# Side-chain swaps in a minibinder against a UrcA family protein

The target was a UrcA family protein from Alphaproteobacteria. Its binding site was mostly helical, with methionine, valine, cysteine and glycine among polar and charged residues, and included loops bearing phenylalanines.

Target sequence: MKKTVLLAGALLASLQSHAVTAQSLPRYDVKAHCREVAAFGGAFSESTMDGCMQMEQSAYDQLKRTFPDLSASMRKHCDEVASFGGHGSYSTLQGCIQMEQSSARRNAGTEFKY

Starting 69-residue minibinder: QFIDFSGLSDDELKSIAFRFVEAMILRNKGKNISLEDLLEEFERFAKYSGSEKYEIVKNYAIEYYKELQ

Backbone model:
């Protein structure tokens, strides 16, 4: 086997790894989301904007580590929930995931009583 | 502007509930909004929904609020 063939194989493997990474965590327009939150139900609130951006950043940082390890169905489901109606939200994405995982734990321990 | 719940899928109803709860928590200026006050604000938010899906959205909001506590 020539070393040239091994190098070509390694480049193809890198491209496939890159494609998997690109599918992991969606890219949301967080500032647009938080502007909507800050204007919800009244005049624009700078403190709400700041709190929203901090909440989004915290959710994003946690999701970078945990989101790729979720099932494909949970990733797709919660991405649809988080991005419905316009700009996506990482805190909504995280909330969907947490609720699904909590429900799964409850369902595993629940028995119907006749 | 009102969102008519009647034509929305379950995922869309969840998204509305979660965004509502997040907005209410953040607008409470760092104080923990009570569930009672949250539900009062929900009634004002959704009073014109006119749909059995009102209760579905409300229940998603309650469940999510509890997850954040």

Every structure and effect was a computed prediction, with nothing measured in the laboratory. Each variant was made from, and compared with, the best binder so far, called the working design.

## 1. E12Q

Binder Glu12, in helix 1, lay against target Phe84. The short version for E12Q: binding was predicted not to change. Gln12 met the same ring, suggesting that this contact needed no charge. The swap was not kept.

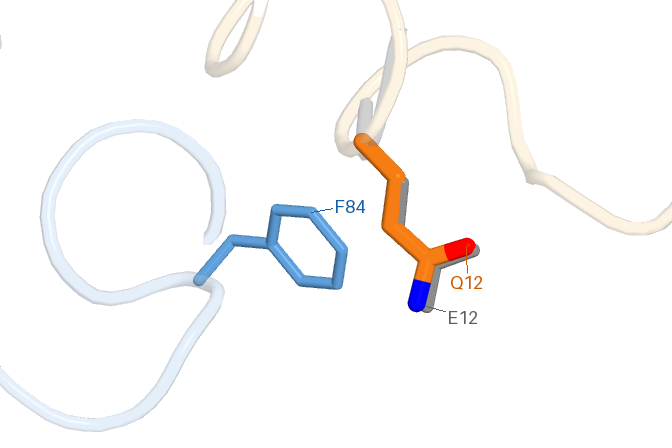
E12Q beside target Phe84, with the old side chain gray, the new one orange and the target blue. Only one of the repeated predictions is pictured each time, with dashes for its possible hydrogen bonds; only those that persist from model to model count as bonds in the text.

## 2. R27M

Binder Arg27, in helix 1, rested on target Phe40. On evaluation, the R27M binder was predicted to bind about as strongly as the working design. Met27 also reached Phe40, so either long side chain could apparently cover the ring. Arg27 stayed.

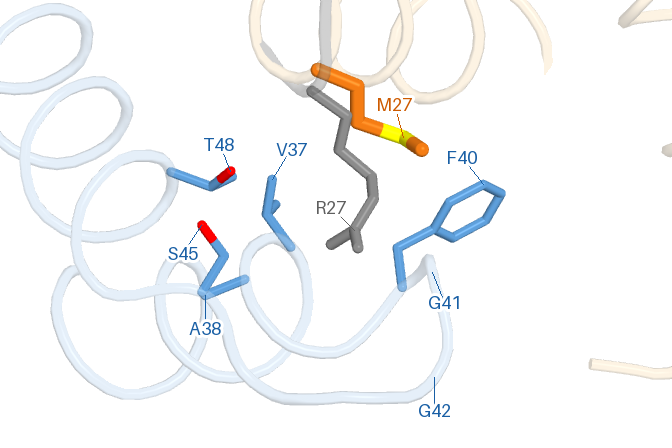
R27M near target Val37, Phe40, Gly41 and Thr48.

## 3. F18I

Binder Phe18, in helix 1, touched target Val81, Thr92, Cys96 and Met99. When F18I was modeled, the complex was greatly stabilized. Ile18 gave up Val81, kept the others and added target Gly95. The smaller, branched side chain probably fitted closer to this target helix, where glycine left the backbone exposed. Binder Glu22 also no longer sat near the like charge of target Glu56, although that had happened with R27M without benefit. F18I entered the working design.

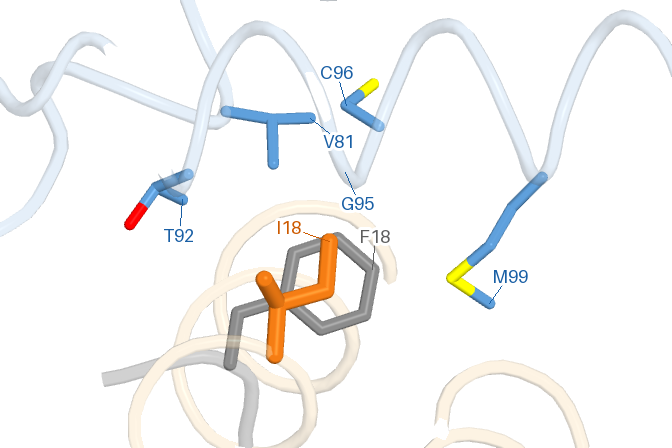
F18I among target Val81, Thr92, Gly95, Cys96 and Met99.

## 4. L26F

Binder Leu26, in helix 1, nestled against target Gly51, Cys52 and Met55. The L26F form was predicted to grip the target far less tightly. It could not be placed reliably, leaving its contacts unknown. A rigid ring may have been too bulky so near the target backbone. Leu26 was retained.

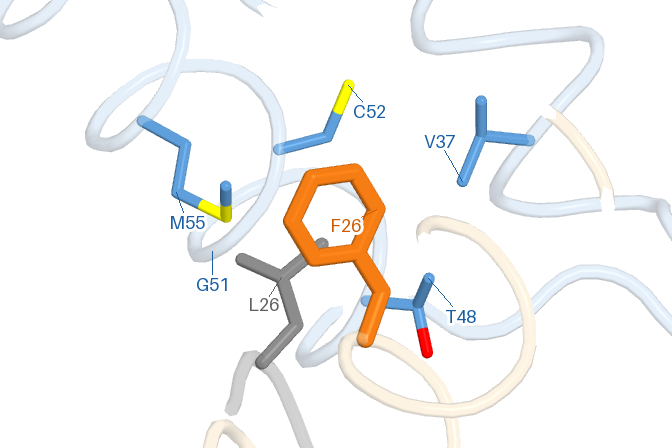
L26F with target Gly51, Cys52 and Met55.

## 5. K14L

Binder Lys14, in helix 1, touched target Val81 and formed a salt bridge with target Glu100. The K14L variant's predicted affinity increased. Leu14 lost the bridge but stayed on Val81. A nonpolar side chain probably suited that valine better, and exposed salt bridges often contribute little because water competes for both charges. The swap was carried forward.

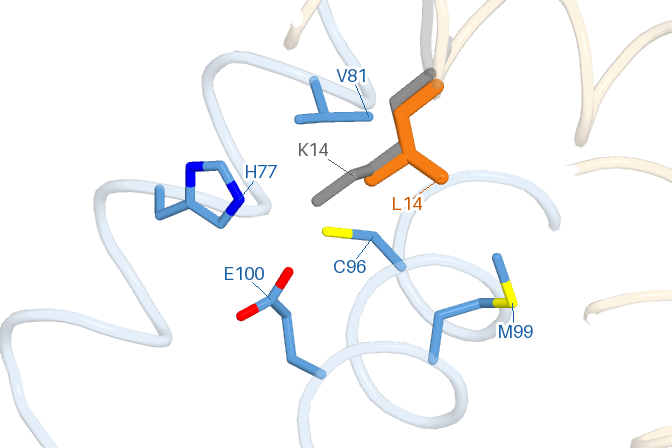
K14L near target Val81, Met99 and Glu100.

## 6. L14D

The new binder Leu14, resting on target Val81, was next swapped for aspartate. In short, L14D was expected to bind far worse. Asp14 lost the valine contact and lay near target Glu100, so lost packing and charge repulsion were both plausible causes. Leu14 remained.

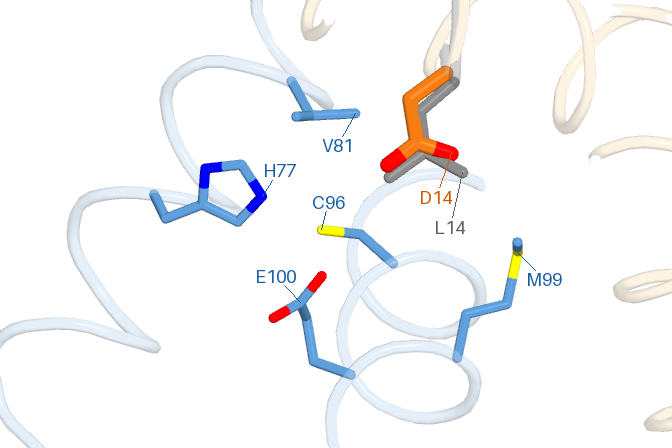
L14D near target Val81, Met99 and Glu100.

## 7. Y64T

Binder Tyr64, in helix 3, covered target Gly95 and Met99. When Y64T was modeled, the complex was strongly destabilized. Thr64 only grazed Met99 and was probably too short to fill the space left by the ring. The swap was discarded.

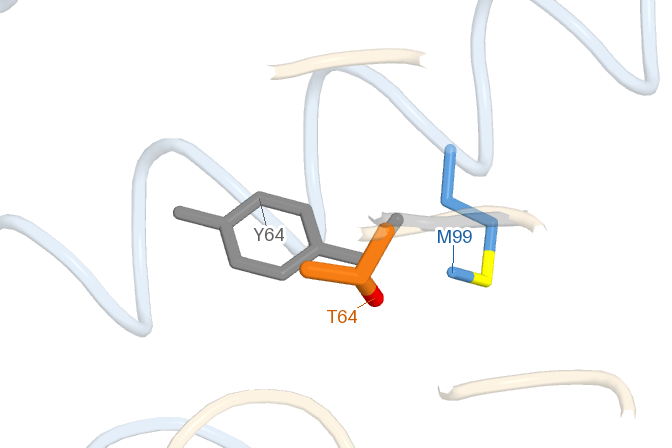
Y64T beside target Met99, with the old binder laid onto the new pose.

## 8. E12L

Binder Glu12 still leaned on target Phe84. The E12L form was predicted to hold the target less tightly. Leu12 kept that contact, but binder Arg19 lost its hydrogen bond to the Phe84 backbone. Since glutamine had been tolerated, leucine's branched shape or lack of a polar tip may have disturbed the fit against this loop. Glu12 stayed.

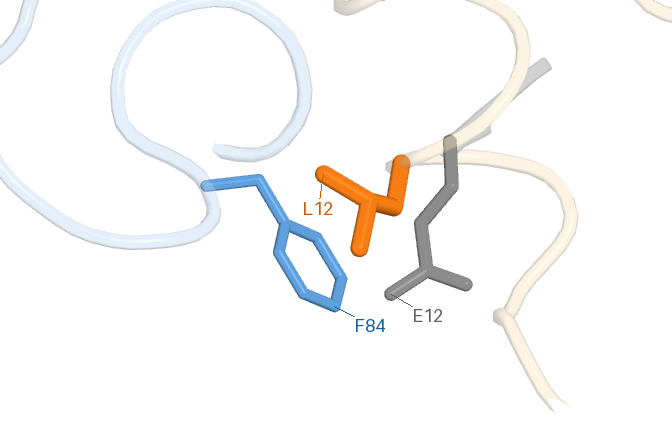
E12L beside target Phe84.

## 9. R19K

Binder Arg19, in helix 1, hydrogen-bonded to the backbone of target Ala82, Phe84 and His87. The R19K variant's computed affinity was roughly maintained. Lys19 kept the bond to Phe84 and lay against target Thr92, suggesting that arginine's wider network was dispensable. The working design did not change.

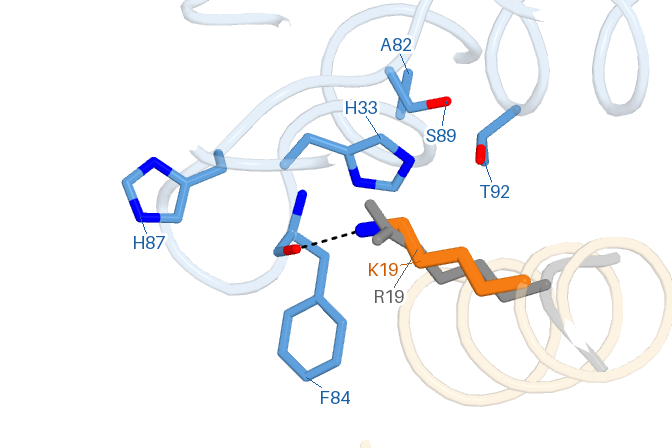
R19K among target Ala82, Phe84, His87 and Thr92.

## 10. E12I, I18L, E22L and Y64H

In binder helix 1, Glu12 touched target Phe84, Ile18 met target Thr92, Gly95 and Cys96, and Glu22 contacted target Met55 and hydrogen-bonded to target Ser91. In helix 3, Tyr64 covered target Gly95 and Met99. The short version for E12I, I18L, E22L and Y64H together: far worse predicted binding. No dependable arrangement of the complex emerged. Losing the Ser91 bond or reshaping the packing around Gly95 could have contributed, but no single swap could be blamed. None was kept.

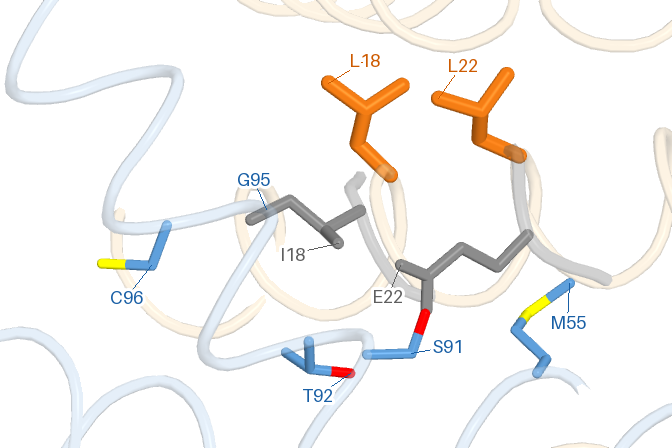
E22L and I18L near target Met55, Ser91, Thr92, Gly95 and Cys96, with the variant laid onto the earlier design's pose.

## 11. E22N

Binder Glu22 lay against target Met55 and Ser91, hydrogen-bonding to the serine. Once evaluated, the E22N binder was expected to bind more strongly than the working design. Asn22 preserved both the Met55 contact and the hydrogen bond. A shorter, neutral amide may have done the same job without the cost of partly burying a charge. E22N was adopted.

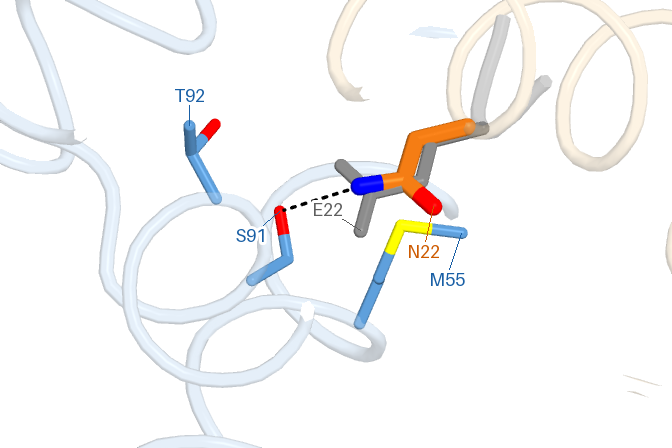
E22N beside target Met55, Ser91 and Thr92.

## 12. K29R

Binder Lys29 sat in a loop and made no lasting contact with the target. When K29R was modeled, the complex was essentially unaffected. Arg29 found no steady partner either, which probably explained the result. Lys29 stayed.

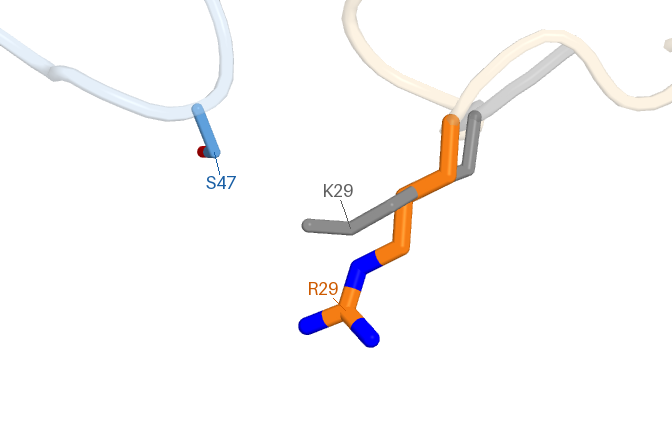
K29R with target Ser47.

## 13. E12Q, R19K, A46S and V57A

Binder Glu12 touched target Phe84. Binder Arg19 now rested on target Thr92 and hydrogen-bonded to target His33 and the backbone of Ala82, Phe84 and His87. Binder Ala46, in a loop, and Val57, in helix 3, had no persistent target contacts. The form carrying E12Q, R19K, A46S and V57A was predicted to grip more tightly.

Gln12 stayed on Phe84, Lys19 kept Thr92 and the Phe84 backbone bond, and Ser46 and Ala57 remained unengaged. Elsewhere, binder Asp11 gained a hydrogen bond to target His77, while binder Phe20 and Phe45 reached target Phe40 and Gly41, respectively. The binder may have settled slightly differently. E12Q and R19K had each been neutral on earlier designs, and the others were never tried alone, so the gain belonged to the set. All four were carried forward.

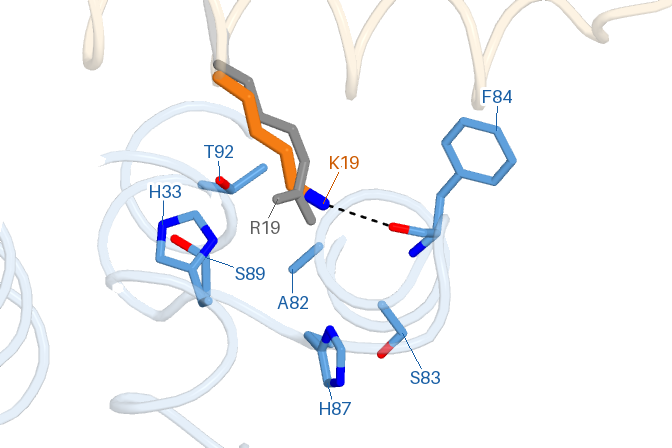
R19K among target His33, Ala82, Phe84, His87 and Thr92.

## 14. Y64F

Binder Tyr64 still lay over target Gly95 and Met99. The Y64F variant's predicted affinity held about steady. Phe64 kept both contacts, which, given the threonine result, suggested that the ring mattered and its hydroxyl did not. Tyr64 was retained.

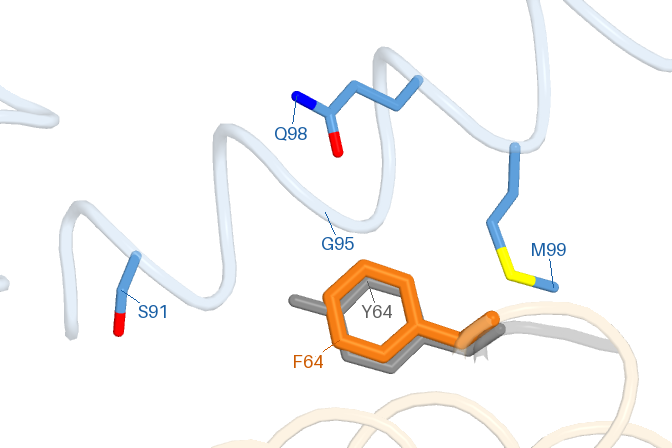
Y64F near target Ser91, Gly95, Gln98 and Met99.

## 15. E67I

Binder Glu67, in helix 3, hydrogen-bonded to target Ser102. In brief, E67I was predicted to leave binding much the same. Ile67 lay against target Gln98, Met99 and Ser102, and this packing may have offset the lost bond. The swap was not adopted.

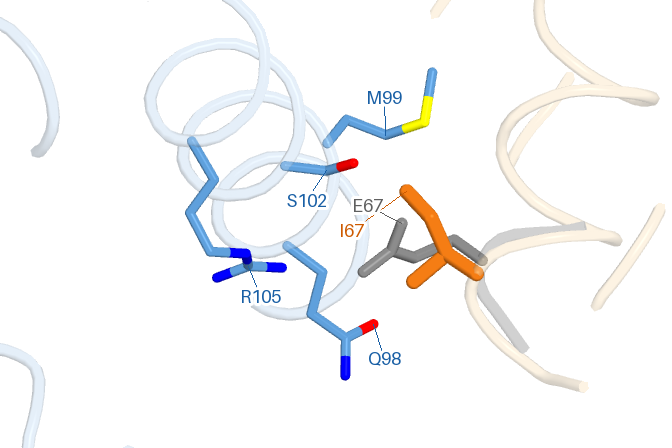
E67I near target Gln98, Met99, Ser102 and Arg105.

## 16. F2K

Binder Phe2, in the N-terminal loop, had no consistent contact with the target. On evaluation, the F2K binder was predicted to bind about as well as the working design. Lys2 likewise made none, suggesting that the position lay outside the interface. Phe2 stayed.

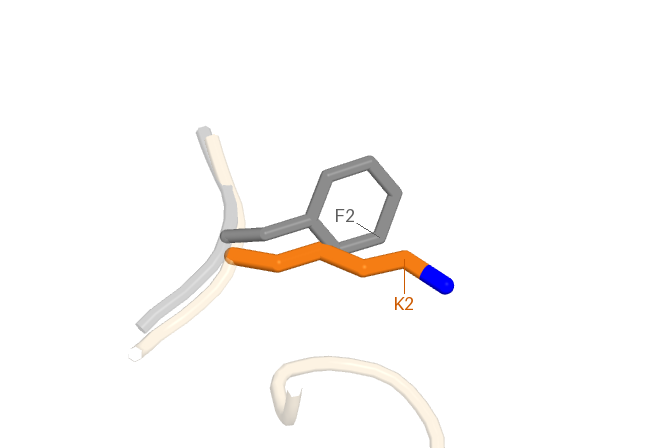
F2K, with no target residue close enough to be drawn.

## 17. L26M, E63Q, Y64R and E67D

Binder Leu26 touched target Gly51, Cys52 and Met55. In binder helix 3, Glu63 met target Met99 and formed a salt bridge with target Arg106, Tyr64 covered target Gly95 and Met99, and Glu67 hydrogen-bonded to target Ser102. When L26M, E63Q, Y64R and E67D were modeled together, the complex was destabilized.

Met26 traded Gly51 for target Thr48, and Gln63 kept Met99 but lost the bridge. Arg64 stayed on Gly95, left Met99 and hydrogen-bonded to target Gln98, while Asp67 kept the Ser102 bond. Binder Tyr60 gained contact with Met99, but binder Phe20 and Met24 lost target Phe40, and binder Phe45 lost target Gly41. These scattered losses probably outweighed the gains, though no swap was isolated. The set was discarded.

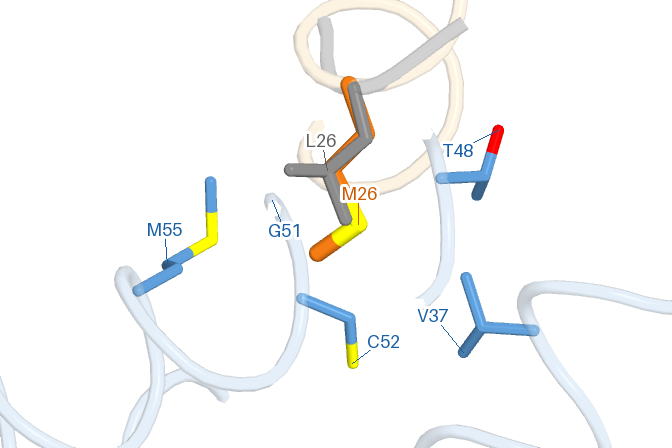
L26M among target Thr48, Gly51, Cys52 and Met55.

## The final design and what the target favored

The best design was variant 13, which carried E12Q, K14L, F18I, R19K, E22N, A46S and V57A. Its interface was modeled with confidence, and it was predicted to bind far better than the starting design.

Final sequence: QFIDFSGLSDDQLLSIAIKFVNAMILRNKGKNISLEDLLEEFERFSKYSGSEKYEIAKNYAIEYYKELQ

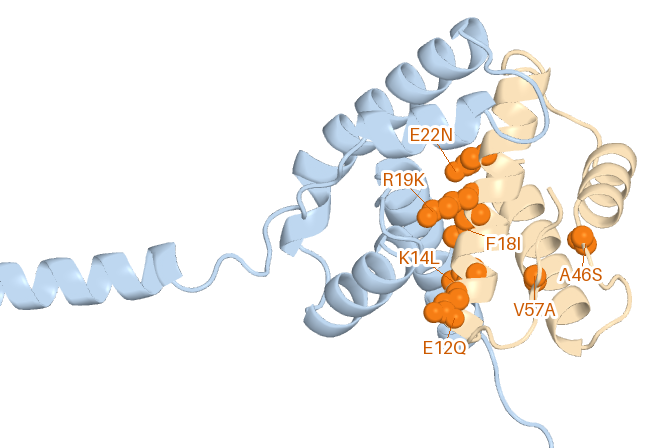
The final complex, with the target pale blue, the binder pale orange and side chains that differ from the start as orange spheres.

The predictions favored aliphatic side chains along binder helix 1: leucine at 14 against target Val81 and Met99, isoleucine at 18 against the target helix from Thr92 to Met99, and leucine at 26 against target Gly51, Cys52 and Met55. In helix 3, they favored tyrosine or phenylalanine at 64 over target Gly95 and Met99. Binder Phe20, Met24 and Phe45 gathered around target Phe40, but were never varied.

Among the binder's polar positions, the predictions preferred neutral asparagine to glutamate at 22, beside target Ser91. They accepted glutamate or glutamine at 12 and arginine or lysine at 19, both facing the target's Phe84 loop. Binder positions 2, 27, 29 and 67 tolerated the single swaps tried.

The choices to avoid, on these predictions, were phenylalanine at binder position 18 or 26, aspartate at 14 near target Glu100, leucine at 12, and a short side chain such as threonine at 64.